Antibody Fv design against a Burkholderiaceae adhesin

The target is an adhesin from Burkholderiaceae, possibly a single domain of it. The site consists mostly of strands, with acidic, lysine, small polar and hydrophobic side chains. All structures and outcomes here are computed, not measured.

Target sequence: MKSLLTIALFLLPMVARAEVTSETFCFSSGSEHPINFEMRTYYDSTIKFSSAFVKYQNAKRPIPLVLDNSTSETPSEDASDQETTTWIEVFNGQATGEYEMITQGTQVSSMVYTSKKKNKKTGFVLNTSAMAEGDCKW

Starting Fv: VH: EVQLQQSGPELEKPGASVKISCKASGYTFTKYTMNWVKQSNGKSLEWIGNIRASNSETSYNQKFKGRATLTVDKSSSTAYMQLKSLTSEDSAVYYCARSTISIDYFYYWGQGTTLTVSS VL: DIQMTQSPASLSASVGETVTITCRASKNIEWFLAWYQQKQGKSPQLLVYNAKILYEGVPSRFSGSGSGTQFSLKINSLQPEDFGSYYCQHYEEDPITFGGGTKLEIK

A model of the two together, with the target as the first chain:
Amino acid sequence: MKSLLTIALFLLPMVARAEVTSETFCFSSGSEHPINFEMRTYYDSTIKFSSAFVKYQNAKRPIPLVLDNSTSETPSEDASDQETTTWIEVFNGQATGEYEMITQGTQVSSMVYTSKKKNKKTGFVLNTSAMAEGDCKW
Amino acid sequence: EVQLQQSGPELEKPGASVKISCKASGYTFTKYTMNWVKQSNGKSLEWIGNIRASNSETSYNQKFKGRATLTVDKSSSTAYMQLKSLTSEDSAVYYCARSTISIDYFYYWGQGTTLTVSS
Amino acid sequence: DIQMTQSPASLSASVGETVTITCRASKNIEWFLAWYQQKQGKSPQLLVYNAKILYEGVPSRFSGSGSGTQFSLKINSLQPEDFGSYYCQHYEEDPITFGGGTKLEIK
Repeated sequence: MKSLLTIALFLLPMVARAEVTSETFCFSSGSEHPINFEMRTYYDSTIKFSSAFVKYQNAKRPIPLVLDNSTSETPSEDASDQETTTWIEVFNGQATGEYEMITQGTQVSSMVYTSKKKNKKTGFVLNTSAMAEGDCKW
Repeated sequence: EVQLQQSGPELEKPGASVKISCKASGYTFTKYTMNWVKQSNGKSLEWIGNIRASNSETSYNQKFKGRATLTVDKSSSTAYMQLKSLTSEDSAVYYCARSTISIDYFYYWGQGTTLTVSS
Repeated sequence: DIQMTQSPASLSASVGETVTITCRASKNIEWFLAWYQQKQGKSPQLLVYNAKILYEGVPSRFSGSGSGTQFSLKINSLQPEDFGSYYCQHYEEDPITFGGGTKLEIK
């Protein structure tokens, strides 16, 4: 909001590189009554810093995520890189679970939430039909 | 190239302890979880537990809790499984297997370590 | 604990036949199920994860199916190298557990 008072900086987009990129993912569980959430990630390439949140369909507030781990492996000679990213869920000041997303090339192959209290896993799949103009429409 | 190299065969007496090692190479050791699996009579597979290499956080199958102890040495990229108060029922092949932090299916396995417990 | 009931315990089939191995979970495990092949004297080898996804390099004659509590591994057009033992494994919660195994003999 205060950055709008620096409209001169905003009006110079042709000299600025995007320093912060974002991605939006719409995820649904595979149950009869799917659980739906939006995950949005942000990456600042200048300081190499990642942040994210999840927002469940009927929640009023997003839940912040803290990056825990990111790894990249190539499972076979000519396969696309497999990237595994783990995010810690922070709710009411406590670590309450973890989200693990696995991508192969540009495809999301896995999204799993693990609850800290029960170590119970809930699986999610990308819901591309929910994506509308950079947001999740359920 | 991910490899999990286990220590060699062990022969022990009832009541003794054993410590089996699993040396990891070809990946960043602290970014994964190491699991231990017992195979009895060449058939029955049982999960013993796992350890998160970054912080030594463990989870145990209740059947083995109190007798099995899982540890890691980050500097040598090595996981250890110690089993104490051995009985003949502990005679088995023991495997280490790598998983991600949250998902426990196993593509990479050690070669197995045979433990024989006899008088 | 979640029990994995695998059947049959042993199976004989001829080259070229199609065989199916089943696993039942005592409770809903969604799709958190893997299948392994184990040759005598070797470590288990991953075939299928997340119930249906073939691991890279696994022949397409293998296929996994099911969700919830009922799962199957199907081997089409059985080959001589397919004999050995097969195991299912769930990973929906701790402790993870394995099925009792199926010994597949080619005859």

Numbering is sequential along each chain. Antibody residues are marked heavy or light, and unmarked residues belong to the target. Each trial is compared with the reference, the best design so far.

Trial 1 changes Y to L at heavy position 32 and D to K at heavy 104. The tyrosine hydrogen bonds to T71 and E73, and the aspartate forms a salt bridge with K121. With these mutations, predicted affinity drops sharply, and the model cannot place the antibody reliably. Leucine lacks the hydroxyl and lysine would put like charges together at K121, so either could contribute.

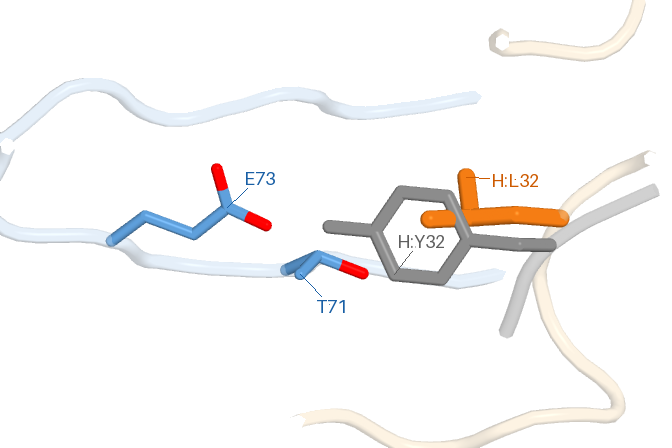
Heavy Y to L at position 32 near T71 and E73, with the old side chain gray, the new one orange and target residues blue. The close-ups each come from a single predicted structure, whose polar contacts are dashed; some don't hold up in repeat predictions, and the text doesn't count them.

Trial 2 changes Y to P at heavy 27, F to T at light 32 and E to K at light 92. The tyrosine grazes E73, the phenylalanine lies against V112 and K121 through G123, and the glutamate pairs with K120 while bonding backbone to backbone with K121. In short, the prediction is much worse. No dependable complex emerges. Lost hydrophobic cover, repulsion from K120 and a proline-distorted loop are all plausible causes.

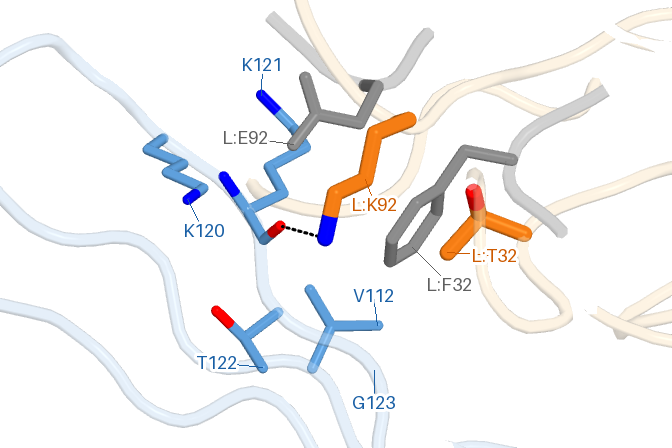
Light E to K at 92 and F to T at 32, with V112 and K120 through G123.

Trial 3 changes K to H at heavy 31 and D to S at light 94. The lysine touches N69 and T71 and hydrogen bonds with N69 and S70; the aspartate bonds to N119. Predicted binding comes out level with the reference, which stays. Histidine retains only contact with N69, while serine keeps the N119 bond and adds a backbone bond to K118. The changes may offset each other, or both positions may be tolerant.

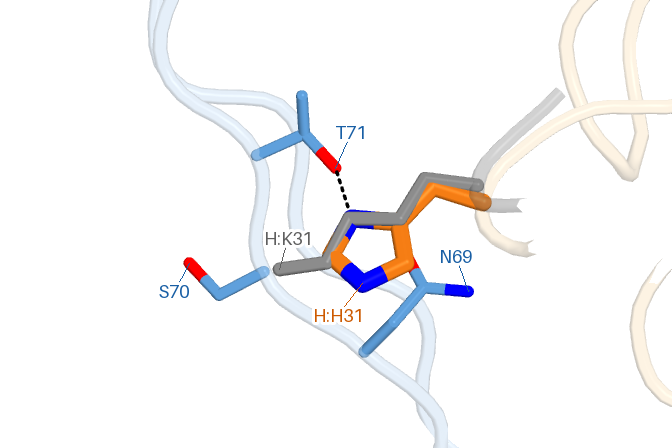
Heavy K to H at 31, with N69, S70 and T71.

Trial 4 changes S to T at heavy 102 and E to I at light 92. The serine rests against E100 and bonds to it through the backbone, and the glutamate pairs with K120. Against the reference, this variant likely wins on binding, and both mutations carry forward. Threonine contacts E98 and T114 and makes a backbone hydrogen bond to K121. Isoleucine lies against K120 and preserves the backbone bond to K121, while heavy E57 gains a salt bridge with K116. Added nonpolar contact may outweigh the lost charge pair, since lysine offers a long hydrocarbon stem.

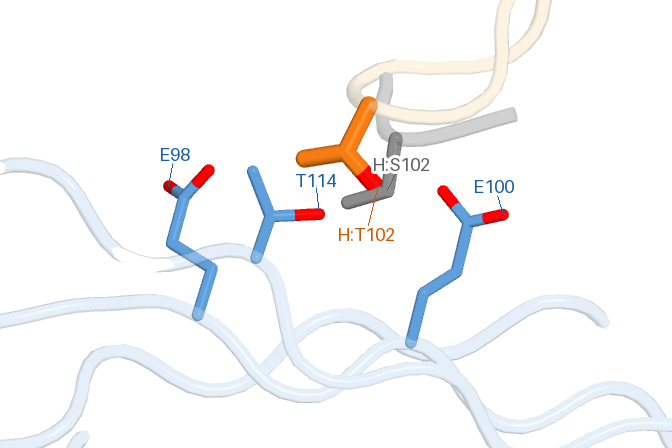
Heavy S to T at 102, with E98, E100 and T114.

Trial 5 changes I to V at heavy 103, which touches E100 and V112, and Y to Q at heavy 107, which has no lasting target contact. For this pair, predicted binding is higher, and the variant becomes the reference. Valine touches the same residues and glutamine stays unengaged, so the contacts do not explain the gain.

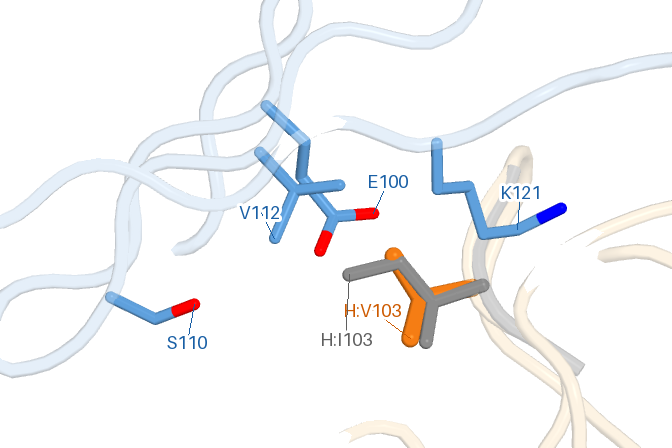
Heavy I to V at 103, with E100, S110, V112 and K121.

Trial 6 changes T to H at heavy 102, F to M at light 32, E to L at light 93 and D to Q at light 94. The threonine meets E98, T114 and K121, and the phenylalanine covers the V112 patch. The glutamate pairs with K118, and the aspartate bonds with K118 and N119. Here, modelled binding gets far worse, leaving no trustworthy placement. Histidine may crowd the threonine's space, and two negative charges vanish beside a lysine-rich stretch, but the effects cannot be separated.

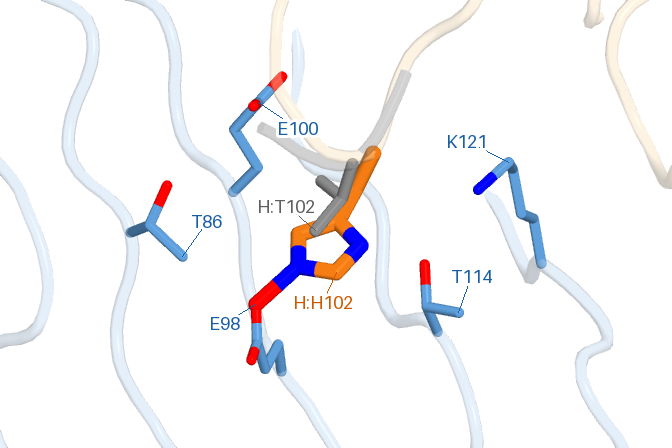
Heavy T to H at 102, with T86, E98, E100, T114 and K121.

Trial 7 changes S to K at heavy 54, F to A at light 32 and I to S at light 92. The serine makes no steady contact, while the phenylalanine and isoleucine lie along K120 through G123. With these changes, affinity is expected to fall steeply, and the binding mode becomes uncertain. Shrinking both light chain side chains probably strips nonpolar contact from that stretch.

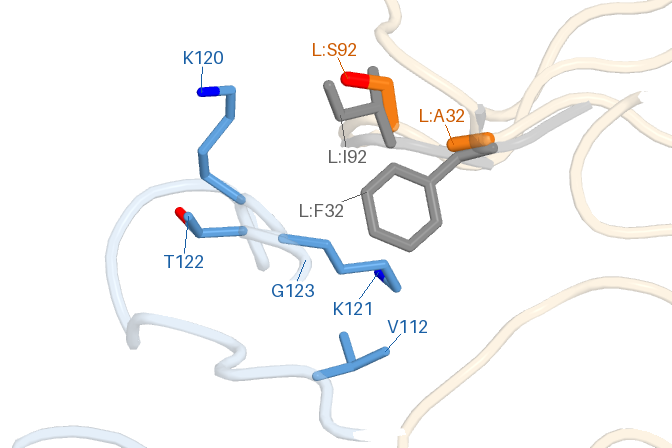
Light F to A at 32 and I to S at 92, overlaid on the reference pose with V112 and K120 through G123.

Trial 8 changes Y to N at heavy 32, which contacts T71 and E73, and T to N at heavy 100, which hydrogen bonds to E100. In a word, the prediction is neutral, and the reference stands. Heavy N32 disengages and heavy K31 loses its backbone bond to N69. However, heavy N100 both bonds to and rests against E100, and heavy S59 gains a bond to N119. The tyrosine thus seems dispensable here, which casts suspicion on the lysine in trial 1.

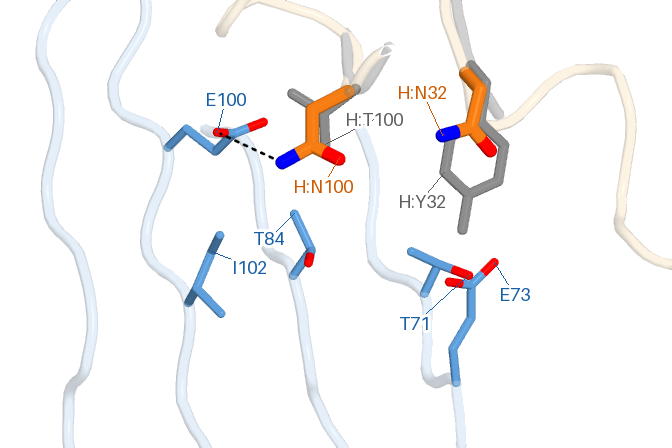
Heavy T to N at 100 and Y to N at 32, with T71, E73, T84, E100 and I102.

Trial 9 changes T to D at heavy 100, the partner of E100, and F to D at light 32, over the V112 patch. The computed result is a large loss of binding relative to the reference, with no settled complex. Unlike asparagine, aspartate at heavy 100 would be expected to repel E100. The other aspartate puts charge where a hydrophobic ring sat, so both are suspect.

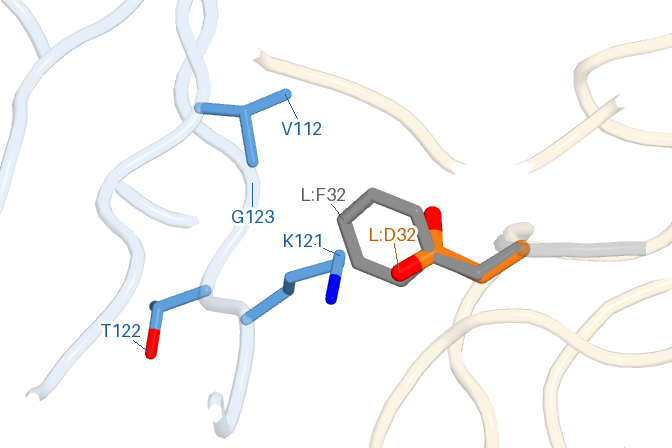
Light F to D at 32, overlaid on the reference pose with V112, K121, T122 and G123.

Trial 10 changes K to L at heavy 31, F to R at light 32 and E to D at light 93. The lysine engages N69 through T71, the phenylalanine covers V112 and K121 through G123, and the glutamate pairs with K118. Against the reference, this variant likely loses on binding by a wide margin, and its position is unresolved. Arginine beside K121 is a plausible cause, though leucine also forfeits side-chain hydrogen bonding and aspartate has less reach.

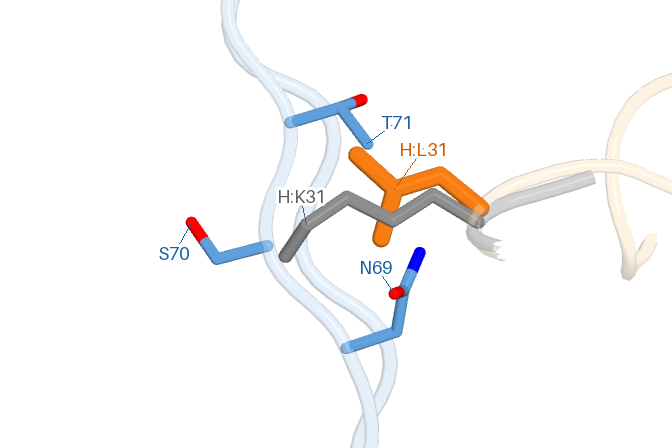
Heavy K to L at 31, overlaid on the reference pose with N69, S70 and T71.

Trial 11 changes S to N at heavy 59, T to D at heavy 100, E to R at light 30 and E to D at light 56. In order, the old residues brush N119 and hydrogen bond to E100, the G123 backbone and S76. For this set, predicted binding is far lower, without a credible docked structure. Aspartate facing E100 recurs from trial 9, strengthening the case for repulsion, although arginine could also disrupt the G123 bond.

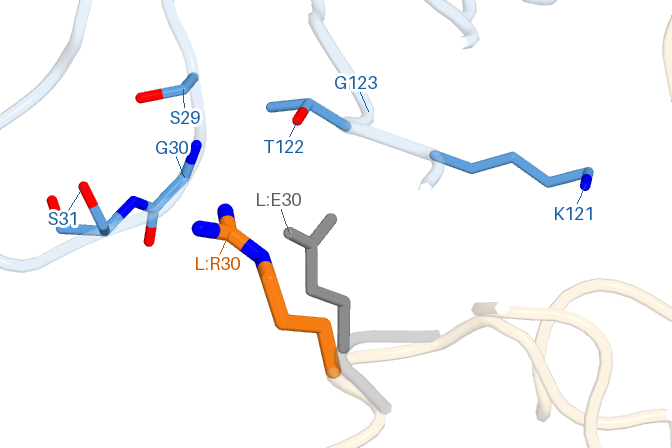
Light E to R at 30, overlaid on the reference pose with S29 through S31 and K121 through G123.

Trial 12 changes R to P at heavy 52, which forms salt bridges with D68 and E98, and V to I at heavy 103, which touches E100 and V112. This time, modelled binding gets much worse and no clear arrangement is found. Isoleucine was accommodated in earlier references, so proline is the likelier cause: it removes the positive charge and may distort the backbone.

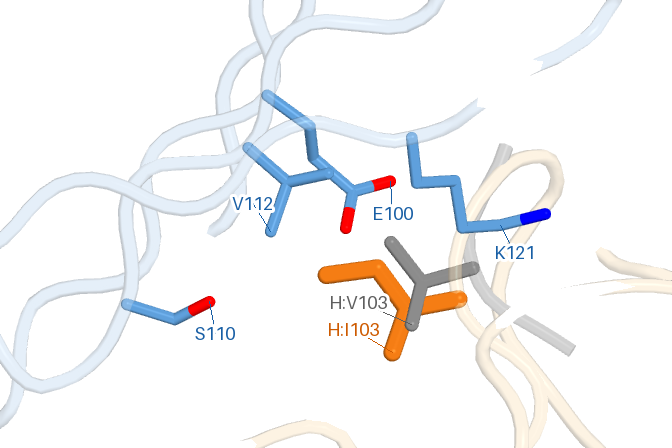
Heavy V to I at 103, with E100, S110, V112 and K121.

Trial 13 changes I to L at heavy 101, W to I at light 31 and F to L at light 32. These residues touch N69, G123 and the V112 patch, respectively. With these mutations, affinity will probably increase, and all are carried forward. Heavy L101 and light I31 keep their partners, while light L32 narrows its contact to K121 and T122. Light Y49 and light N50 gain hydrogen bonds to S109 and S110, and light E56 trades S76 for Q104. The heavy chain loses its salt bridges to D68 and K116. Smaller hydrophobic side chains may let the light chain settle closer.

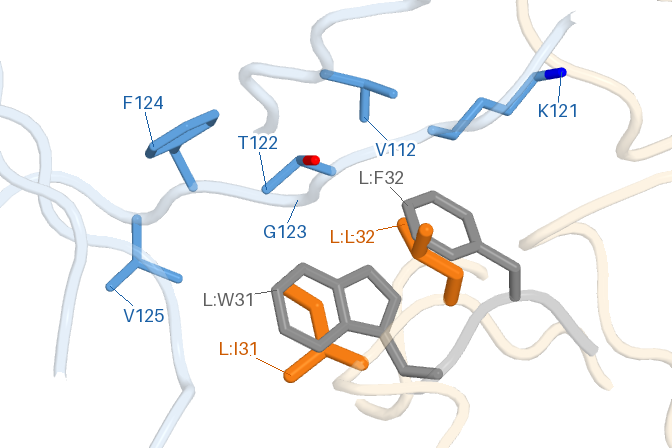
Light F to L at 32 and W to I at 31, with V112 and K121 through V125.

Trial 14 changes E to D at heavy 57, D to H at heavy 104, Y to F at heavy 105 and Y to R at light 55. The glutamate has no stable contact, the aspartate pairs with K121, and the tyrosines skim I102 and Q82, respectively. In a word, the prediction is better, and this becomes the reference. Heavy F105 settles against I102, heavy H104 only brushes K121, and heavy D57 and light R55 stay unengaged. Heavy T100 adds contact with T84, heavy Q107 bonds to Q82, and light Y49 rests against S109. Closer packing may more than repay the lost salt bridge, though no mutation is isolated.

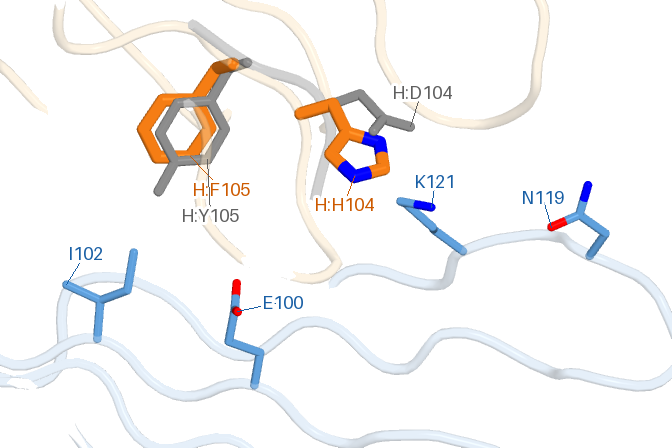
Heavy D to H at 104 and Y to F at 105, with E100, I102, N119 and K121.

The best design combines trials 4, 5, 13 and 14. It is predicted to bind far better than the start, with a confidently modelled interface.

Final Fv: VH: EVQLQQSGPELEKPGASVKISCKASGYTFTKYTMNWVKQSNGKSLEWIGNIRASNSDTSYNQKFKGRATLTVDKSSSTAYMQLKSLTSEDSAVYYCARSTLTVHFFQYWGQGTTLTVSS VL: DIQMTQSPASLSASVGETVTITCRASKNIEILLAWYQQKQGKSPQLLVYNAKILREGVPSRFSGSGSGTQFSLKINSLQPEDFGSYYCQHYIEDPITFGGGTKLEIK

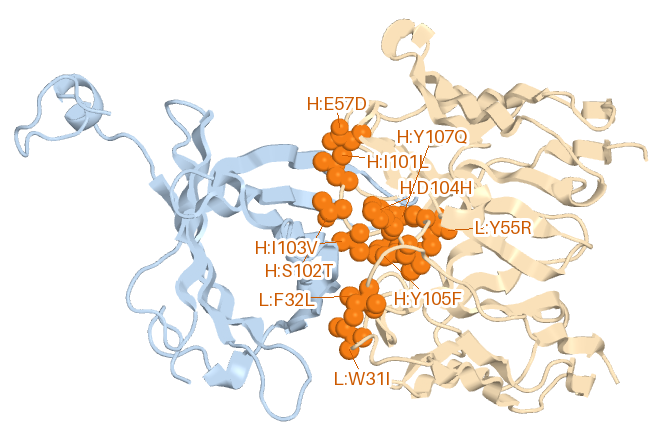
The final complex, with the target pale blue, the antibody pale orange and side chains that differ from the start as orange spheres.

The predictions favor arginine at heavy 52 facing E98, and a neutral hydrogen-bonding residue at heavy 100 facing E100. Heavy R98 pairs with E73 but is never varied. Compact threonine and valine suit heavy 102 and 103, near E100 and V112, and phenylalanine at heavy 105 suits I102. Along K120 through G123, the favored designs use branched hydrophobic residues at light 31, 32 and 92, retain light E30, and keep the backbone bonds to K121. Light Y49 and light N50 supply polar partners for S109 and S110.

The predictions argue against aspartate facing E100, positive charge beside K120 or K121, proline at heavy 52, and small or charged residues at light 32. Even methionine there appears only in a poorly predicted variant. The starting salt bridges to K120 and K121 seem expendable. Because every trial combines mutations, each of these preferences remains an inference.